# Swaps in a nanobody against YdeB

Target, the Bacillus transcription factor YdeB: MFEVGDSIFYPMQGAGIIESIEVKEVQGEIQQYFIIRLLLKKMEVMIPISKMDISRIRMVVDSHTLDNVLNNFHNGESDFSLSYKQRFKLNTEKMKTGNIEEGAEVVRDLLRIEKGKSLNSSEKLMLGNASKFLISEFSLVKGITDIQAKELLFS

Starting nanobody, numbered sequentially along the chain: QVQLQESGGGLVMTGGSLRLSCAVSGRTSIVYAVAWFRQAPGKEREFVSGMILEIDPLYSADSVKDRFTISRDKTKNTVYLQMNSLKPEDTAVYYCAATGKRDGLRIDDPDDYAYWGQGTQVTVSS

Folding the sequences together gives this model.
Amino acid sequence: MFEVGDSIFYPMQGAGIIESIEVKEVQGEIQQYFIIRLLLKKMEVMIPISKMDISRIRMVVDSHTLDNVLNNFHNGESDFSLSYKQRFKLNTEKMKTGNIEEGAEVVRDLLRIEKGKSLNSSEKLMLGNASKFLISEFSLVKGITDIQAKELLFS
Amino acid sequence: QVQLQESGGGLVMTGGSLRLSCAVSGRTSIVYAVAWFRQAPGKEREFVSGMILEIDPLYSADSVKDRFTISRDKTKNTVYLQMNSLKPEDTAVYYCAATGKRDGLRIDDPDDYAYWGQGTQVTVSS
Repeated sequence: MFEVGDSIFYPMQGAGIIESIEVKEVQGEIQQYFIIRLLLKKMEVMIPISKMDISRIRMVVDSHTLDNVLNNFHNGESDFSLSYKQRFKLNTEKMKTGNIEEGAEVVRDLLRIEKGKSLNSSEKLMLGNASKFLISEFSLVKGITDIQAKELLFS
Repeated sequence: QVQLQESGGGLVMTGGSLRLSCAVSGRTSIVYAVAWFRQAPGKEREFVSGMILEIDPLYSADSVKDRFTISRDKTKNTVYLQMNSLKPEDTAVYYCAATGKRDGLRIDDPDDYAYWGQGTQVTVSS
């Protein structure tokens, strides 16, 4: 399924690239690992190939899907009827799925709330993280810079 | 109710090796991930390497990749950090940290770790 060179999204870690397959001996066991470089973080992930299914790693979405996400980001409606606690729980669950549409909804809805009042520190942190994840996948799929991706989302 | 105790630190020459140990005790069944962090004087605590115990992905900061290897002895509830080709910039207090957080875990974020050891000093001399 996954191959070297694939662009992927790692939930809660951001977009990345499968750079190689390496045979490594770890704890006396020899296994094949995907070596993944994460774009947002200065770190490398080694995952046994046999365990990719349970990692929740996915391929990045195609460009058409991103266009739809961008349209819903700008033009979709937000639900402001939830209390802070309900909203934070919902947004936390959306972030955990790693689904780009749901991640974009978190960013959109928190930005719209911020126009009316200050977000608390937990929501500011969530908005920052969700924005970085979204920008990283946009940049990678569209072949554009982070600055260009920010302009598509936030201007 | 998880306790962590680091050992294996010390003074070593540039190019040398050390193996740090993190003994995990208490309610070890709730531990999902273990990571090593380090803090040099005047710097913030930074991620070094981590692992998720059920899936066995290995995470390494770019600054230590190819030199440091995290591993585990399941029978002793001990996590190790093998440090090879040590450099003076590796000098720091090394901390073992553990978390039971599964969903949404940010492996490199100290705020996601509930349990911490007291640290062990590693000093790399020229």

Every structure and outcome here is a computed prediction, not a laboratory measurement.

## Step 1: D56E, L58P, R106N

In the binder's CDR2, Asp56 formed a salt bridge with target Lys51, and Leu58 lay against target Met46, backbone hydrogen-bonded to backbone. In CDR3, Arg106 touched target Met12. With these swaps, the binder was predicted to grip much worse and could not be placed reliably. Proline lacks a backbone NH, which may have disrupted the pairing with Met46.

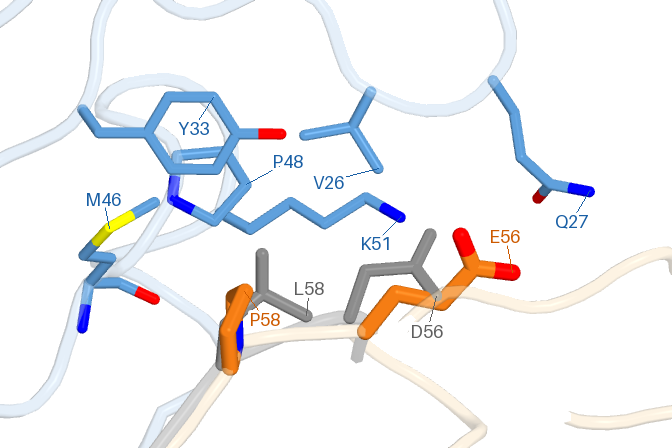
L58P and D56E near target Met46 and Lys51, with old side chains gray, new ones orange and target residues blue. Each close-up shows one of several predicted models, with close polar atoms joined by dashes; the text counts only contacts that most of the models share.

## Step 2: E54L, P57R

The binder's Glu54 grazed target Lys51, and Pro57 rested on target Ile47. When these CDR2 swaps entered the parent, still the starting design, predicted binding weakened sharply. No dependable pose emerged to explain why, though a long, charged arginine may have suited the hydrophobic Ile47 poorly.

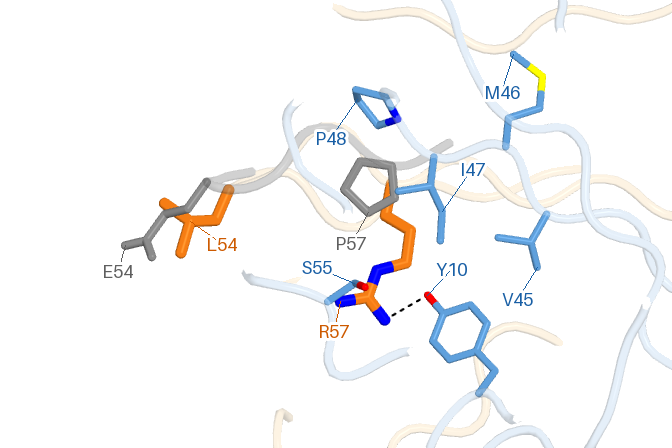
P57R and E54L near target Tyr10, Ile47 and Pro48.

## Step 3: D103Y, G104Q, D108Y

In CDR3, Asp103 touched target Lys96, and Gly104 brushed target Met12 and Lys96. Asp108 lay against the target's Met43 and Lys41, forming a salt bridge with the latter. This set came out a loser for predicted binding. Both tyrosines kept the old packing and Gln104 reached Met12, but the bridge vanished, as did binder Ile55's contact with target Lys51. Those losses may have outweighed the added packing.

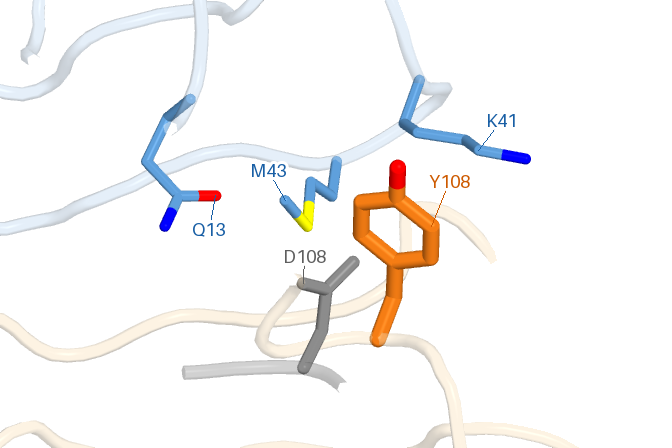
D108Y beside target Gln13, Lys41 and Met43.

## Step 4: L58V, I107V, D108Q

The parent's Leu58 paired with target Met46, Ile107 leaned on target Met43, and Asp108 bridged to target Lys41. With these swaps, the modelled grip was far worse. Val58 preserved the Met46 contacts, but Val107 left Met43 and only skimmed target Gln13, while Gln108 packed without a salt bridge. Losing hydrophobic cover and a charge pair together probably hurt, despite a new hydrogen bond from binder Asp62 to Met43's backbone.

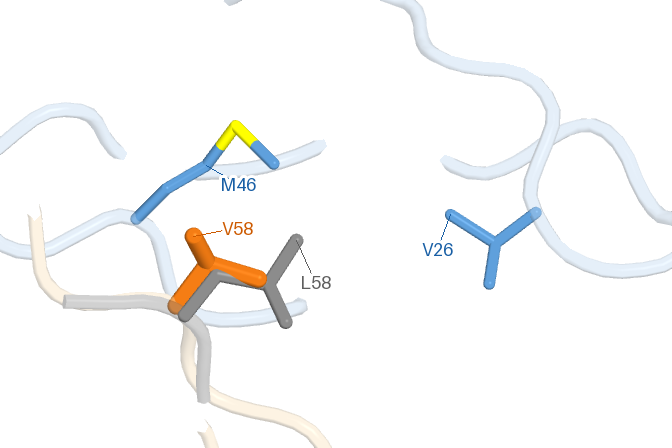
L58V beside target Val26 and Met46.

## Step 5: D56E, G104K, I107A

Binder Asp56 paired with target Lys51, Gly104 lay at the fringe of target Met12 and Lys96, and Ile107 covered target Met43. Once these swaps were introduced, predicted binding fell steeply and the pose became uncertain. Alanine may have been too short for Met43, and the new lysine may have been repelled by Lys96.

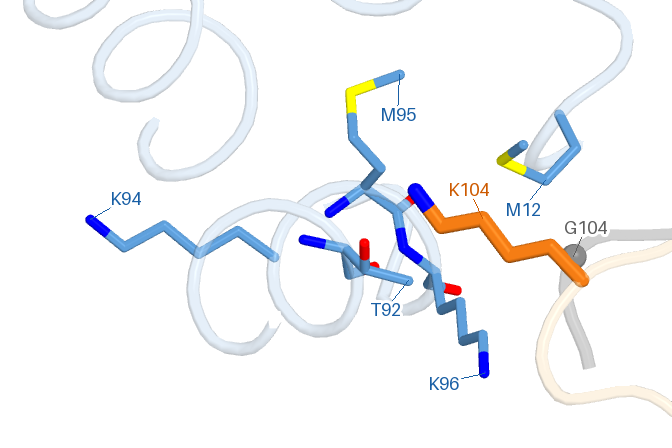
G104K laid onto the parent's pose, near target Met12, Lys94 and Lys96.

## Step 6: P57T, G104P

The binder's Pro57 sat on target Ile47, while Gly104 made only glancing contact with target Met12 and Lys96. This pair was a winner for predicted binding and became the parent. Thr57 kept the Ile47 contact, and Pro104 settled against both Met12 and Lys96. Proline may have added surface and stiffened CDR3, though the two swaps' contributions could not be separated.

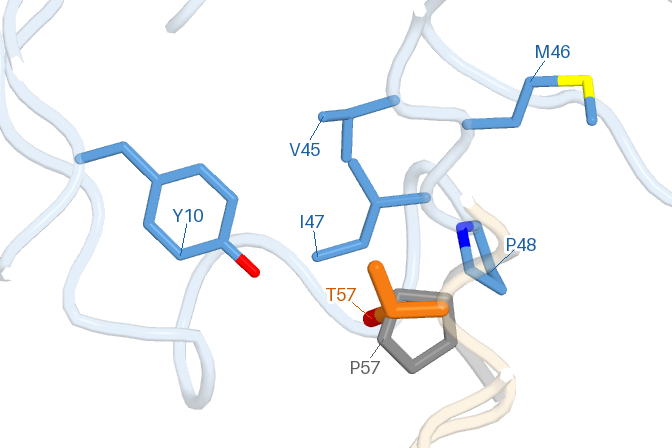
P57T near target Tyr10, Val45 and Ile47.

## Step 7: I30K, D56E, L58Y

Ile30 in CDR1 had no lasting target contact. Binder Asp56 bridged to target Lys51, and Leu58 lay on target Met46. With these swaps, the binder was predicted to grip better, and all three were carried forward.

Tyr58 retained the Met46 packing and backbone bond and also reached target Tyr33. Glu56 traded the bridge for a hydrogen bond to target Gln31 and packing on target Pro48, at the price of approaching the similarly charged target Glu29. Lys30 stayed off the interface, while binder Asp103 gained a salt bridge to target Lys96. Broader CDR2 contact plausibly helped, and D56E, present in two earlier losses, was evidently tolerable here.

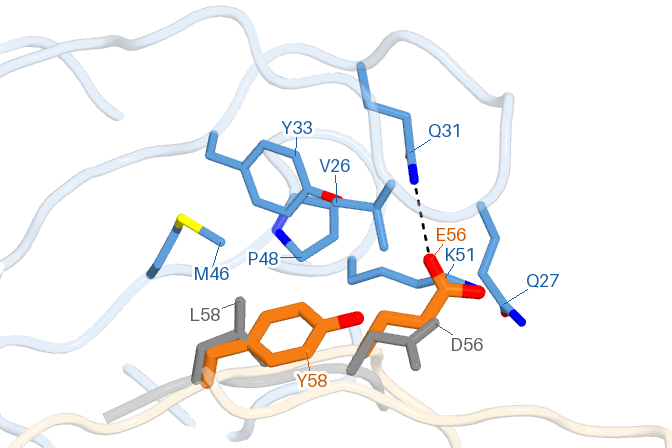
D56E and L58Y among target Gln31, Tyr33, Met46, Pro48 and Lys51.

## Step 8: E54Y, Y58I, D103L

Binder Glu54 grazed target Lys51, Tyr58 spanned target Tyr33 and Met46, and Asp103 bridged to target Lys96. When these swaps entered the parent, modelled binding was greatly weakened. Tyr54 gained a backbone hydrogen bond with Lys51 and contact with target Ile54. However, Ile58 missed Tyr33, Leu103 left Lys96, and binder Phe47 came off target Met43. These scattered losses probably outweighed the gains.

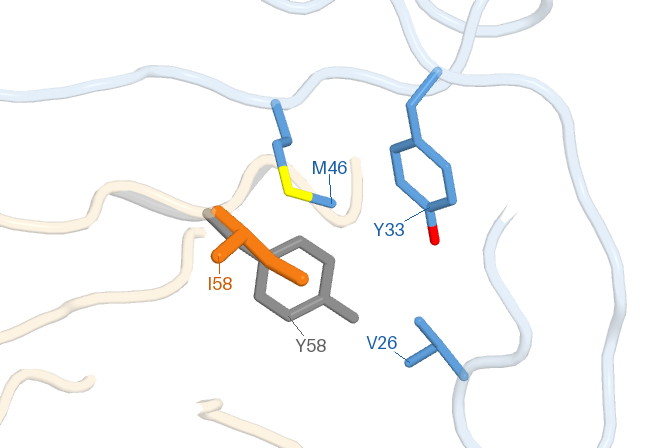
Y58I beside target Val26, Tyr33 and Met46.

## Step 9: R106G, D108Y

The parent's Arg106 lay against target Met12, and Asp108 held target Lys41 and Met43. These swaps were a heavy loser for predicted binding. Gly106 scarcely reached target Gln13, and Tyr108 packed without the Lys41 salt bridge. Binder Pro104 and Ile107 also lost their respective contacts with Met12 and Met43, suggesting that much of CDR3 had loosened.

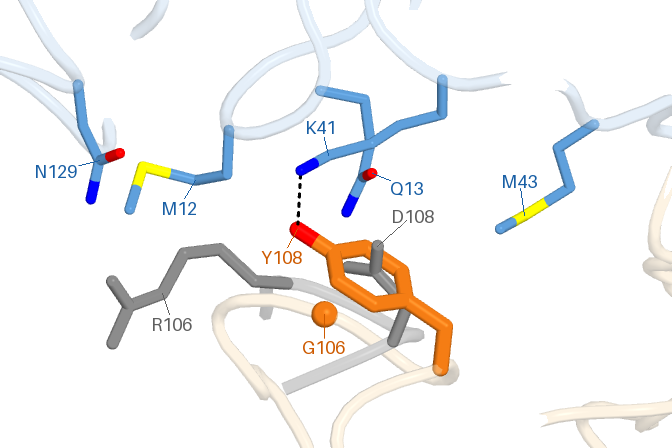
D108Y and R106G near target Met12, Gln13, Lys41 and Met43.

## Step 10: T57D, L105E

Binder Thr57 touched target Ile47, and Leu105 made a backbone hydrogen bond with target Gln13. With these two acids, the predicted grip was much worse. Asp57 stayed on Ile47 and hydrogen-bonded to target Tyr10, while Glu105 exchanged the Gln13 bond for contact with target Met12. Binder Glu56 gained a bridge to target Lys51, but Asp103 lost its bridge to target Lys96. Placing charges against hydrophobic side chains may have been costly.

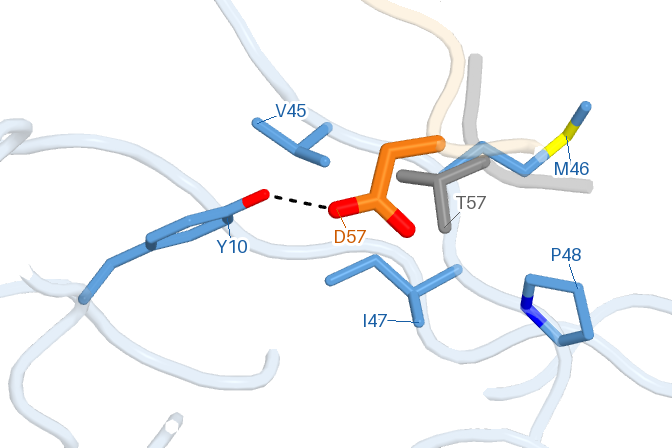
T57D near target Tyr10, Val45 and Ile47.

## Step 11: I55L, L105I, R106D

The binder's Ile55 rested on target Ile54 and Ser55, Leu105 bonded through its backbone to target Gln13, and Arg106 touched target Met12. When these swaps were introduced, predicted binding improved, making this the new parent.

Leu55 and Ile105 reproduced the old contacts. Asp106 formed a salt bridge with target Lys41, joining binder Asp108, although binder Pro104 left Met12. Replacing a positive charge with a negative one near a lysine was the likeliest benefit, but it was not tested alone.

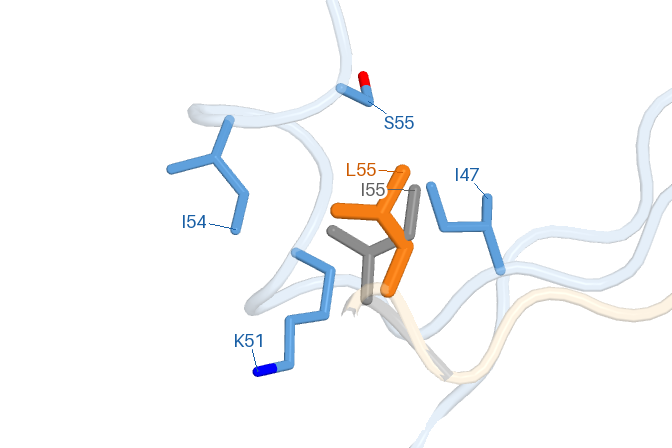
I55L near target Lys51, Ile54 and Ser55.

## Step 12: K101R, D103V, D106F

Binder Lys101 sat near the like charge of target Lys96, which Asp103 touched, and Asp106 bridged to target Lys41. This trio was a loser for modelled binding by a wide margin. Arg101 and Val103 made no sustained contact, and binder Pro104 left target Arg56. Phe106 found target Met12, Asn129 and Phe133, but that packing apparently could not compensate for the lost Lys41 and Lys96 contacts.

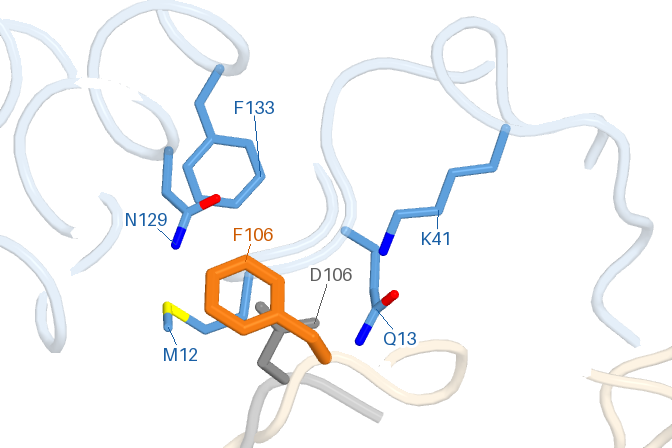
D106F among target Met12, Lys41, Asn129 and Phe133.

## Step 13: Y59N, P104R, D106S

Binder Tyr59 hydrogen-bonded to target Tyr10 and nestled against it and target Met43 and Val45. Pro104 now touched target Pro11 and Arg56, and Asp106 paired with target Lys41. With these swaps, the binder was expected to grip worse. Asn59 made only faint contacts, and Ser106 reduced the bridge to a hydrogen bond. Arg104 bonded to target Lys96's backbone but brought positive charge beside Arg56. Lost aromatic packing and repulsion were both plausible causes.

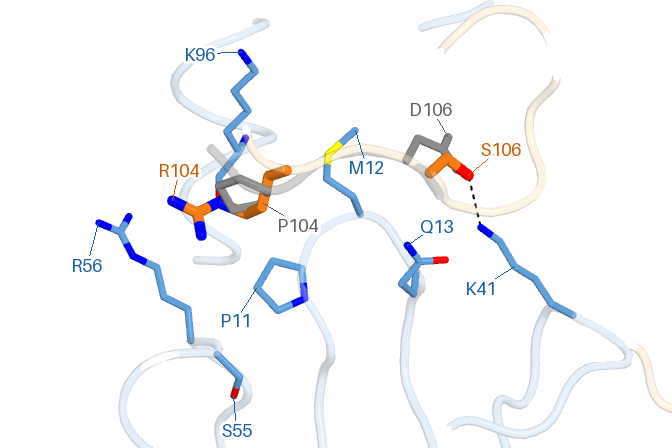
P104R and D106S near target Pro11, Lys41, Arg56 and Lys96.

## Step 14: Y58L, Y59F, D103Y

The parent's Tyr58 covered target Tyr33 and Met46, Tyr59 bonded to target Tyr10, and Asp103 touched target Lys96. These swaps left predicted binding essentially unchanged, and the parent was retained. Leu58 kept Met46 and touched target Val26 in place of Tyr33, while Tyr103 stayed on Lys96. Phe59 lost the hydrogen bond but kept its packing and added target Gln13, suggesting that the ring mattered more than the hydroxyl.

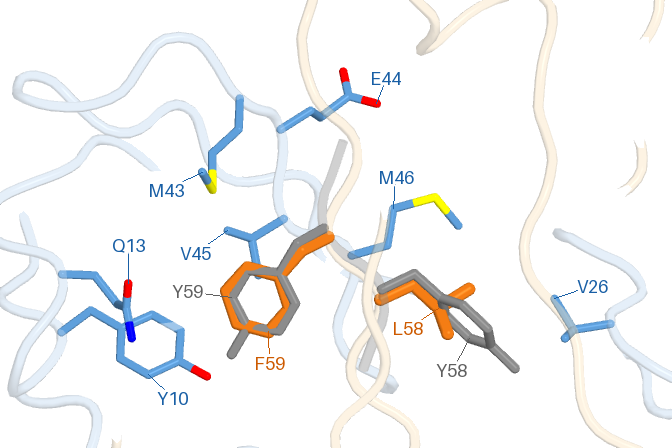
Y59F and Y58L near target Tyr10, Val26, Met43, Val45 and Met46.

## Step 15: L55I, Y58L, P104G

Binder Leu55 touched target Ile54 and Ser55, Tyr58 lay across target Tyr33 and Met46, and Pro104 met target Pro11 and Arg56. Restoring the starting residues was a loser for predicted binding. Ile55 and Leu58 kept the same partners, but Gly104 only brushed target Met12, and binder Ile107 left target Gln13. Since leucine at 58 had just been tolerated, losing the proline seemed the likeliest cause.

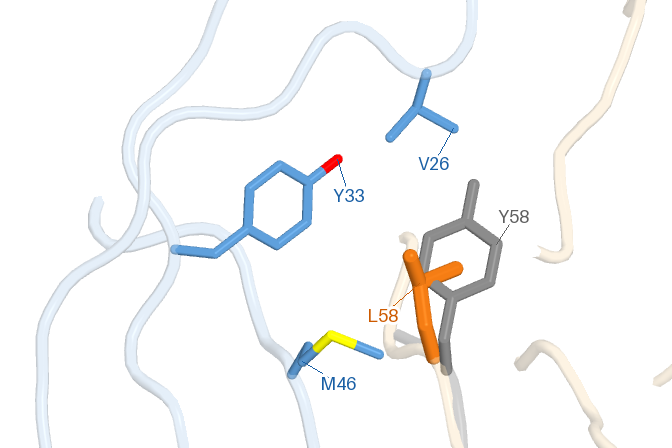
Y58L beside target Val26, Tyr33 and Met46.

## Step 16: T57A, Y59K, I105V

Binder Thr57 lay on target Ile47, Tyr59 covered target Tyr10, Met43 and Val45, and Ile105 made a backbone bond with target Gln13. With these swaps, the computed grip was far worse, and the pose shifted. Ala57 touched Tyr10 and Ile47, Lys59 retained only Met43, and Val105's backbone bond went to target Lys41. Removing the ring at 59 may have unseated the binder.

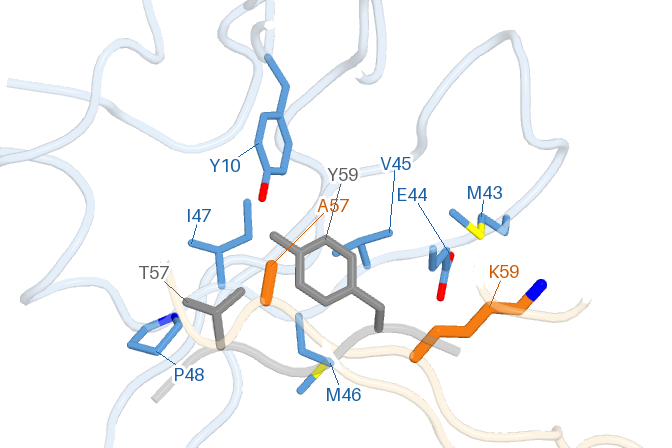
T57A and Y59K near target Tyr10, Met43, Val45 and Ile47.

## Step 17: D106N, D108S

Binder Asp106 and Asp108 both bridged to target Lys41, and Asp108 also touched target Met43. When these swaps were introduced, predicted binding stayed about the same, so the parent stood. Both new residues hydrogen-bonded to Lys41. Neutral polar partners apparently sufficed, so the earlier losses involving these positions probably reflected more than missing charge.

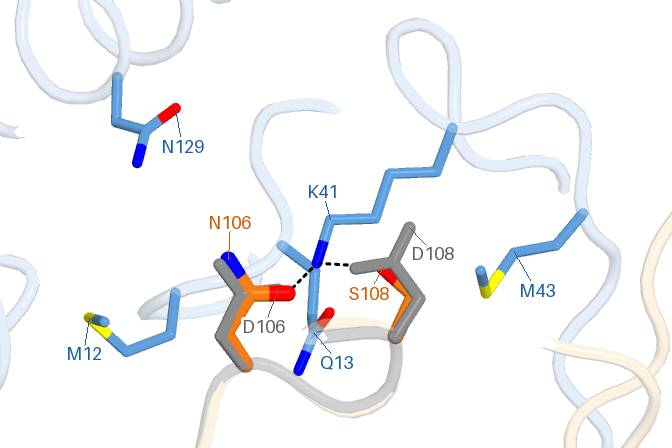
D106N and D108S near target Gln13, Lys41 and Met43.

## Step 18: L55Y, Y58F, P104E

Binder Leu55 touched target Ile54 and Ser55, Tyr58 covered target Tyr33 and Met46, and Pro104 rested on target Pro11 and Arg56. This set was a loser for predicted binding. Phe58 kept its partners and added target Val26, but Tyr55 lost Ser55, and binder Glu56 left target Pro48. Glu104 bridged to target Lys96, which perhaps could not replace proline's packing and rigidity.

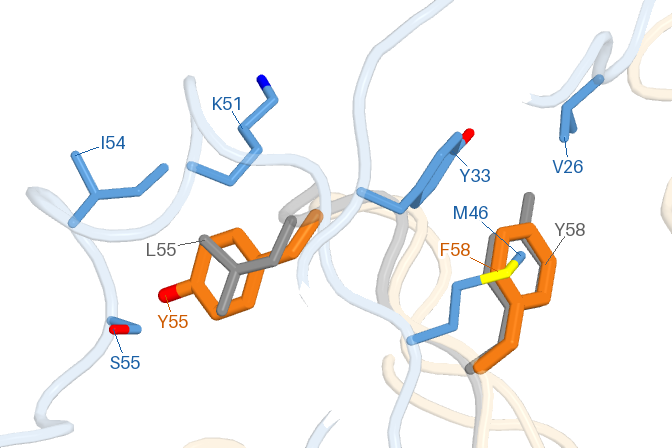
Y58F and L55Y near target Val26, Tyr33, Met46, Ile54 and Ser55.

## The resulting design

The best design came from step 11 and carried I30K, I55L, D56E, P57T, L58Y, G104P, L105I and R106D. It was predicted to bind far better than the start, with a confidently modelled interface.

Its sequence: QVQLQESGGGLVMTGGSLRLSCAVSGRTSKVYAVAWFRQAPGKEREFVSGMILELETYYSADSVKDRFTISRDKTKNTVYLQMNSLKPEDTAVYYCAATGKRDPIDIDDPDDYAYWGQGTQVTVSS

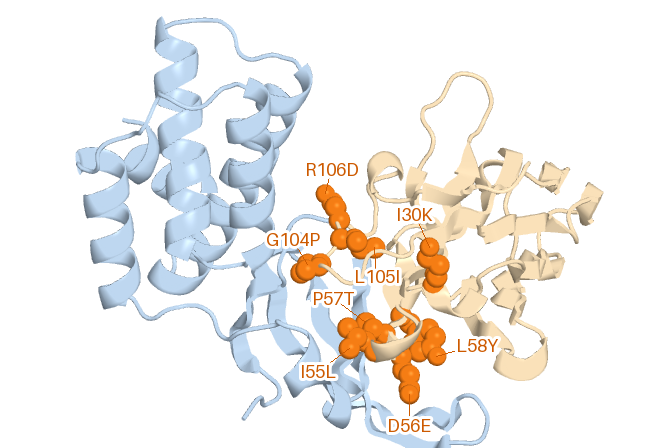
The whole final complex, with the target pale blue, the binder pale orange and side chains that differ from the start as orange spheres.

## What YdeB wants from a binder

The predictions favored backbone pairing from binder residues 58, 60 and 62 to target Met46, Glu44 and Lys42. Along that stretch they favored an aromatic ring at binder 59 over target Tyr10, Met43 and Val45, and tyrosine or leucine at 58 against Met46. Nearby, the best design used threonine at 57 on target Ile47, glutamate at 56 toward target Gln31, and leucine at 55 on target Ile54.

In CDR3, the predictions favored proline at 104, isoleucine at 107 over target Met43, and small acidic or hydrogen-bonding side chains at 106 and 108 facing target Lys41. Aspartate or tyrosine at 103 kept contact with target Lys96.

Designs were predicted to fare worse with charge at binder 57, proline or beta-branched residues at 58, no ring at 59, leucine or valine at 103, positive charge at 104, a shorter side chain at 107, or tyrosine at 108. Because swaps always came in groups, each preference remains an inference.